Q: The target is the tRNA methyltransferase TrmO from the PVC group: MYYLFPIGKVEITTNTTPRIRIYDTYKDGLLGLENWSHIYVIWWFDANDTPERRSRLQVHPMGNTNNPLTGVFACRSPVRPNLIGLTICKVEKVDPPYIYIDKIDAWPETPVLDIKPVTKRETNLEVHGPVWEPRHRDNPTPQTNKLGTLHQ

The starting minibinder is: EEMSFQEAYYDMNELAEFYGLEKEYKKEQLAMQAIMQEALENGDYDKAYKKIIKRAKKYIKFLEKEDKKIAKKAFKLFKKALKKYLKKLKKKQ

This is the structural model for those sequences.
């Protein structure tokens, strides 16, 4: 059996500035993070930790039955076997134990599991996806019928 | 099966990207998150509900211009899930 545990949590300051508070036990892990412009924040859908939601393998994305039935690994559904949330955040300031960021789609007090820097390799990809996926609405996966077996 | 707050909130986030409303949503999202953080500190969840709904409605008005049916559904589900979530938090205080 493997475990994950929170290293911190999402907070929003009174000036509406989002930040990640790293618990004191782990704050030494922030050394050098200020040298990165962007990070992955790995967090947990803690309100979805039920057997029913963790056993769900197919959904209509965004709860919209007009979207095709899709495997949870083929979308970013908050219901899935391991309830991992993943967000790329711009680092505004590192002031241990805090990482100040531009925005995050996690709610205040959401557990944070890990932080990793975003490298240039990841940003050099030309990304395509299905038309129902919001970030690929205008950049769908190419259909190569001229090379493929399906001619219609 | 009843939608959790995290599911309803996730759907609101994804719809903003789908319709190109990221900027309009970010302003209201940050406001809603700040209101929630304050409520977690002072325990006034009834006030937080009213303030968060007011902010969400500003975003929903932009979404209605793109797709009224989806906007109404998303707002209805968000309100229901938020009310249940805050009620659970209030009971633990």
């Amino acid at each position: 059996m493997y475990y994950l545990f929170p290293i911190g949590k999402v907070e929003i300051t009174t000036n509406t500035t989002p930040r990640i508070r790293i618990y004191d036990t782990y704050k030494d892990g922030l050394l050098g993070l200020e040298n990165w412009s962007h990070i992955y924040v790995i967090w947990w859908f803690d309100a979805n930790d039920t057997p029913e939601r963790r056993s769900r393998l197919q959904v209509h994305p965004m709860g919209n039955t007009n979207n095709p039935l899709t495997g949870v690994f083929a979308c970013r559904s908050p219901v899935r076997p391991n309830l991992i949330g993943l967000t790329i955040c711009k680092v505004e300031k590192v002031d241990p134990p805090y990482i100040y960021i531009d925005k995050i789609d996690a709610w205040p007090e959401t557990p944070v599991l890990d932080i990793k820097p975003v490298t240039k390799r990841e940003t050099n990809l030309e990304v395509h996806g299905p038309v129902w996926e919001p970030r690929h609405r205008d950049n769908p996966t190419p259909q190569t019928n001229k090379l493929g077996t399906l001619h219609q | 099966e009843e939608m959790s707050f995290q599911e309803a909130y996730y759907d609101m986030n994804e719809l903003a990207e789908f319709y190109g409303l990221e900027k309009e949503y970010k302003k209201e999202q940050l406001a809603m998150q700040a209101i929630m953080q304050e409520a977690l500190e002072n325990g006034d969840y009834d006030k937080a509900y009213k303030k968060i709904i007011k902010r969400a409605k500003k975003y929903i008005k932009f979404l209605e211009k793109e797709d009224k049916k989806i906007a109404k559904k998303a707002f209805k589900l968000f309100k229901k899930a938020l009310k249940k979530y805050l009620k659970k938090l209030k009971k633990k205080q």

Where do they meet?

A: The binder's first helix runs past target F45, R53, M62, P78 and R135. Its second helix meets target I12, T16 and the loop from K103 to P108, and both flank target W107. All structures and changes in binding here are computed, not measured.

Q: Take that design as the incumbent. Could Q6D/D11N/K26N cost it some grip?

A: No, the predicted grip stays about the same. Binder D6 still hydrogen-bonds to the target backbone, now at A47 and N48, but brings a negative charge near target D46. Binder N11 and N26 keep their positions' contacts with target M62 and K103. The incumbent stays.

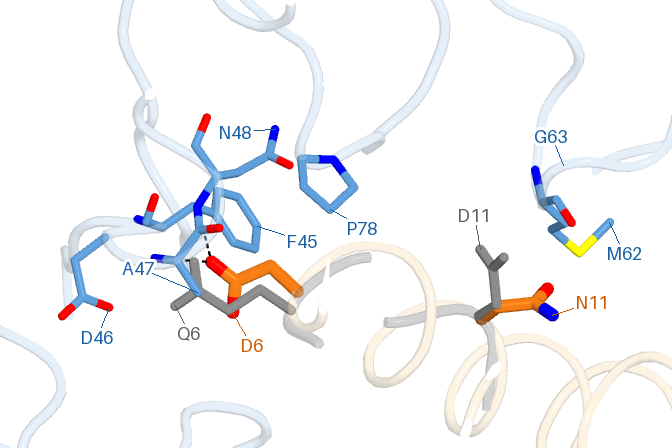
Q6D/D11N near target D46, A47 and M62, with old side chains gray, new ones orange and target residues blue. Only one of the repeated predictions is pictured each time, with dashes for its possible hydrogen bonds; some don't hold up in repeat predictions, and the text doesn't count them.

Q: Assess whether E1M/E2Y/D11E damages binding.

A: It doesn't; modelled binding is stable, and the mutations are not kept. Binder position 1 has no lasting contact either way, and position 2 bonds to target R53 through its backbone, which may explain the tolerance. The longer binder E11 moves from target M62 to P78.

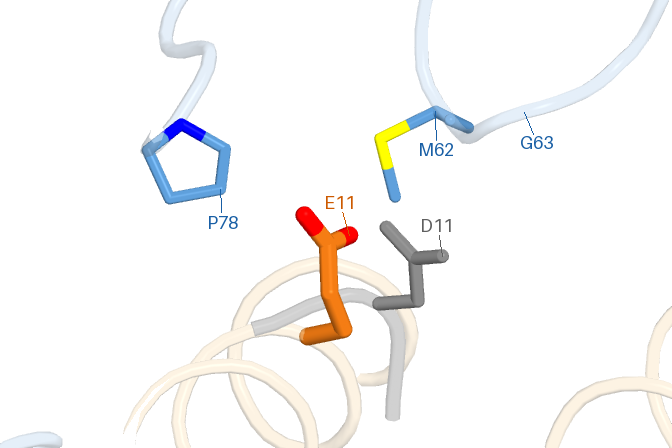
D11E beside target M62, G63 and P78.

Q: Imagine the incumbent with Q6E/N13F/E17L. How would affinity compare?

A: Predicted affinity is far lower. Binder E6 loses glutamine's hydrogen bonds to target D46 and A47, plausibly because a carboxylate cannot donate them, and sits near that aspartate's like charge. Binder L17 gives up the salt bridge to target R135, while binder F13 only grazes target D105.

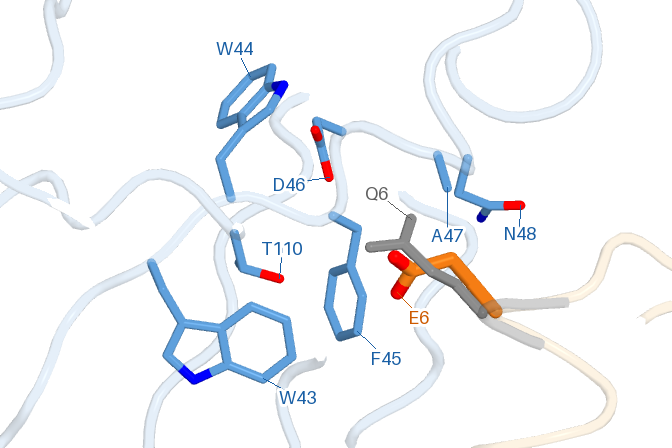
Q6E among target F45, D46 and A47.

Q: Could F18Y/K26D loosen the binder's hold?

A: No, the computed hold is much as before. Binder Y18 adds contact with target M62 but loses a backbone bond to target R137. Binder D26 forms a salt bridge with target K103, while binder M32 and Q33 slip off target W107. Gains and losses may cancel, and the incumbent stays.

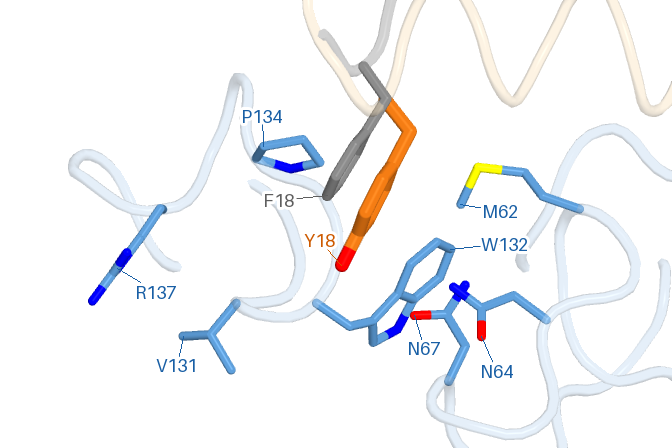
F18Y near target M62, W132 and P134.

Q: Does E7K/L15F damage binding?

A: It does; predicted binding suffers. Reversing the charge at binder position 7 removes its salt bridge to target R53 and its contact with target V79. Binder F15 rests more fully against target M62, apparently without compensating.

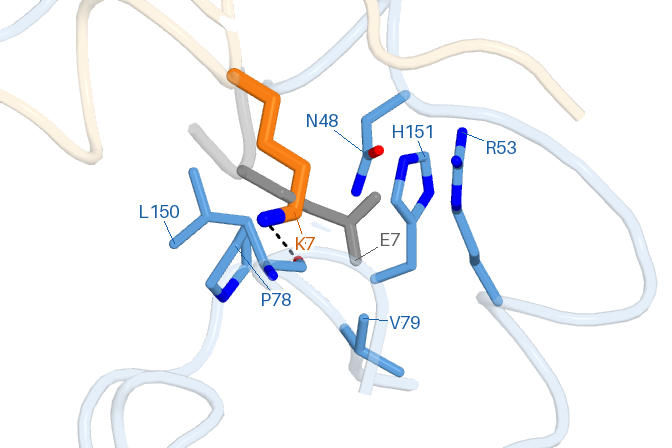
E7K near target R53, P78 and V79.

Q: How would a version carrying Y19E/M36P/Y85L compare?

A: Its modelled affinity is far lower, and the binder shifts on the target. Binder P36 loses methionine's contact with target P108, and proline, lacking a backbone amide hydrogen, may distort the second helix. Binder L85 still meets target W107, and binder E19 hardly reaches target P134.

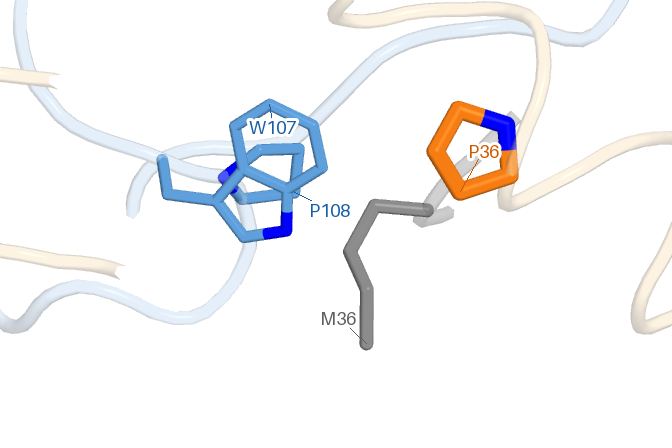
M36P beside target W107 and P108.

Q: Could Q6S/D11E/F18Y cost some grip?

A: Yes, the predicted grip loosens. Binder S6 seems too short to make glutamine's hydrogen bonds to target D46 and A47. Binder E11 only brushes target M62, which binder Y18 now contacts. Both of those mutations appeared in neutral steps, so suspicion falls on Q6S.

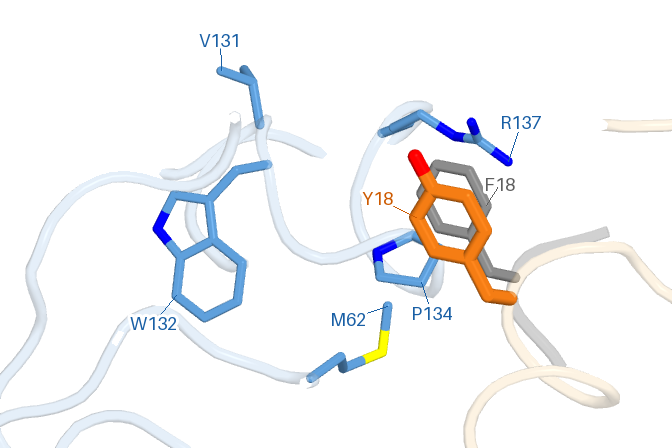
F18Y with target M62, P134 and R137.

Q: Assess whether Y10H/N13K/F18Y harms binding.

A: It doesn't; computed binding improves, and this becomes the incumbent. Where asparagine scarcely reached target D105, the longer, positive binder K13 makes a salt bridge. Binder Y18 lies against target M62, W132 and P134, nonpolar neighbors suited to a ring. Binder H10 preserves the bond to target R76's backbone. No mutation can take sole credit.

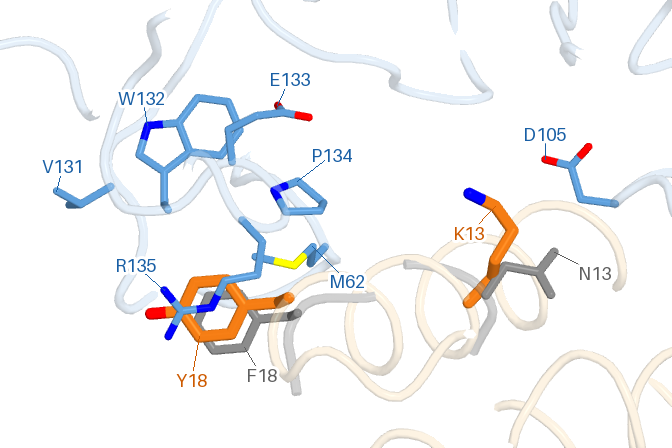
F18Y/N13K near target M62, D105, W132 and P134.

Q: Imagine this incumbent with Y18D/G20E/Q37I. What happens to affinity?

A: It is predicted to be far lower, and the binder cannot be placed reliably, so the new contacts are unknown. Y18D removes the ring against target W132 and P134, and Q37I removes the amide bonded to target I12's backbone. G20E might also strain a binder loop.

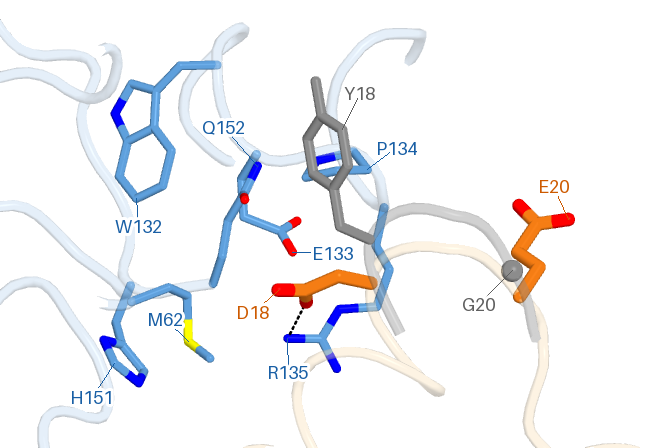
Y18D/G20E with target W132, E133 and P134.

Q: Could Q6D/D11N/L15M weaken the grip?

A: No, the modelled grip tightens, and all three carry forward. Binder D6 bonds to the backbone of target N48 as well as D46 and A47, and reaches target P78. Backbone amides suit a carboxylate, perhaps offsetting the nearby like charge. Binder N11 and M15 stay against target M62. Q6D/D11N was neutral alongside K26N, so the accompanying mutations or the changed incumbent probably matter.

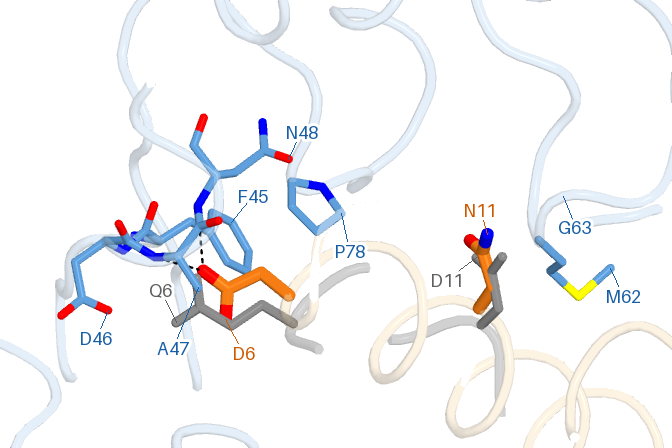
Q6D/D11N near target D46, A47, N48 and M62.

Q: Assess whether D6Q/Y9F/M32R damages binding.

A: It does; predicted binding suffers badly. Binder Q6 gives up target P78 and the bond to target N48's backbone. Binder F9 adds contact with target D105 and A106, and binder R32 puts a charge against target W107. These contacts don't readily explain so large a drop.

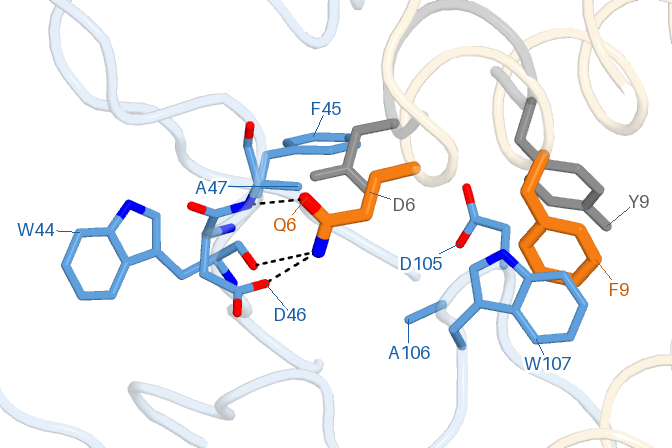
D6Q/Y9F near target D46, A47 and W107.

Q: Suppose the only difference is Y9S/K26D. How does affinity compare?

A: Expected affinity is higher, giving a new incumbent. The small binder S9 still touches target W107 and now hydrogen-bonds to it, while binder F78 also reaches that tryptophan. Binder D26 contacts target K103 without a salt bridge. K26D was in a neutral step earlier, so serine seems the likelier contributor.

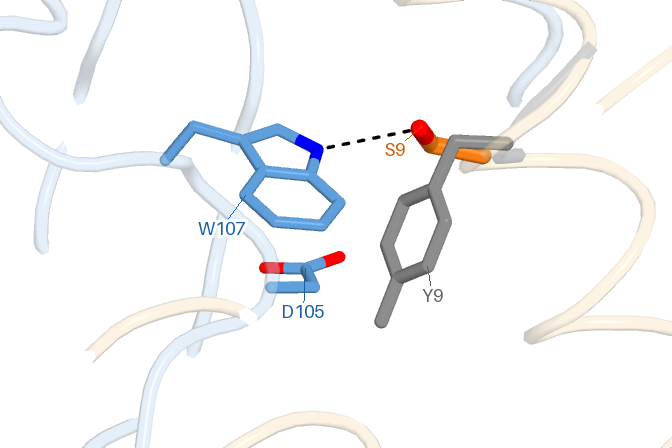
Y9S beside target D105 and W107.

Q: Could F5L/D6V/Q33L cost the binder some hold?

A: Yes, the computed hold loosens. Binder L5 still meets target W107, but binder V6 loses the backbone bonds to target D46 through N48, and binder L33 those to target I104 and A106. Nonpolar contact apparently cannot replace them.

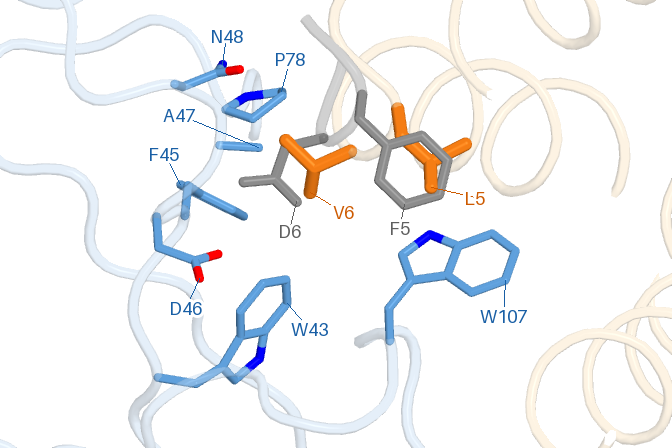
D6V/F5L near target W43, F45 and W107.

Q: Does S4L/S9L/G20P harm binding?

A: It does; modelled binding suffers. Binder L4 and L9 keep their neighbors but, lacking hydroxyls, lose the hydrogen bonds to target N48 and W107. Binder P20 loses a faint contact with target R137 and may constrain its own loop.

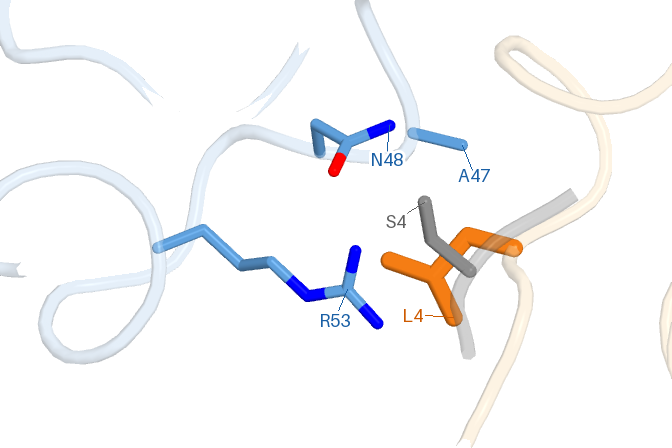
S4L beside target A47, N48 and R53.

Q: Picture the incumbent with K13M/Q33S/A34V. How would affinity compare?

A: Predicted affinity is lower. Uncharged binder M13 touches target D105 without the salt bridge. The short binder S33 loses target W107 and the backbone bonds to target I104 and A106. Binder V34 meets target T16, as alanine did.

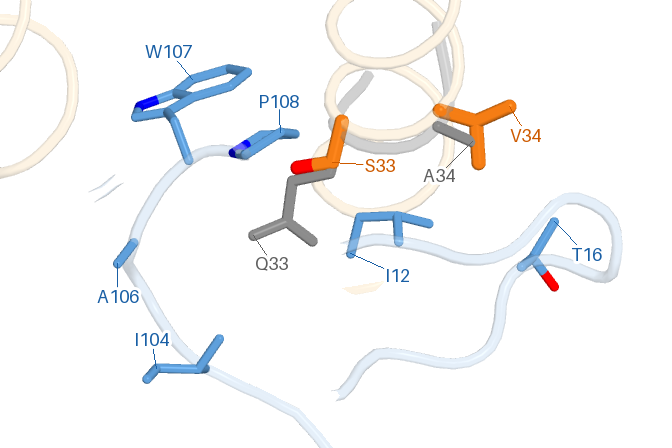
Q33S/A34V near target T16, I104, A106 and W107.

Q: Could D6F/Y18N loosen the grip?

A: Yes, the predicted grip loosens. Binder F6 reaches target W107 but forfeits aspartate's hydrogen bonds. Binder N18 keeps target P134 while losing target M62, W132 and R137, probably because it is too small to span that patch.

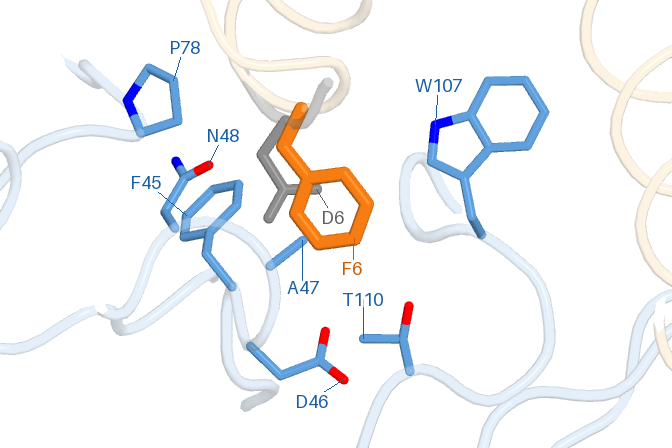
D6F among target F45, A47 and W107.

Q: Which design comes out best?

A: The one carrying Q6D/Y9S/Y10H/D11N/N13K/L15M/F18Y/K26D. It is predicted to bind far better than the start, with a confidently modelled interface.

Its sequence is: EEMSFDEASHNMKEMAEYYGLEKEYDKEQLAMQAIMQEALENGDYDKAYKKIIKRAKKYIKFLEKEDKKIAKKAFKLFKKALKKYLKKLKKKQ

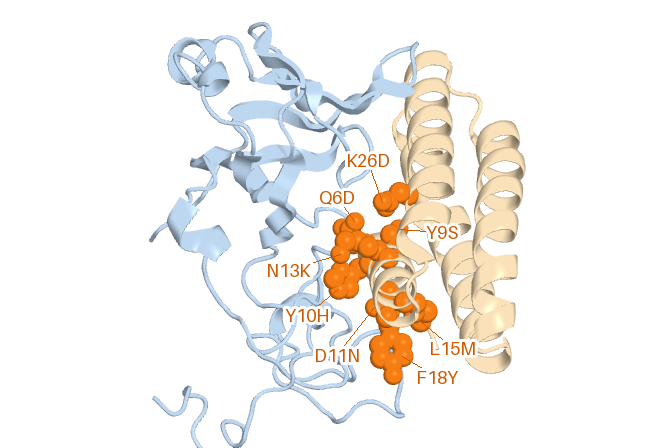
The final complex, with the target pale blue, the binder pale orange and mutated side chains as orange spheres.

Q: What does this target want from a binder?

A: Mutations came in groups, so individual preferences are inferences. On the binder's first helix, the predictions favor aspartate at 6 for the target backbone from D46 to N48, with glutamine workable in some settings. They favor serines at binder 4 and 9 for target N48 and W107, glutamate at 7 opposite target R53, lysine at 13 opposite target D105, and glutamate at 17 opposite target R135. Tyrosine at binder 18 suits target M62, W132 and P134.

On the second helix, they favor glutamines at 33 and 37 to bond with the target backbone, and methionines at 32 and 36 against target W107. They disfavor trading hydrogen-bonding side chains for nonpolar ones, removing the paired charges, shrinking the ring at 18 and putting proline inside the second helix.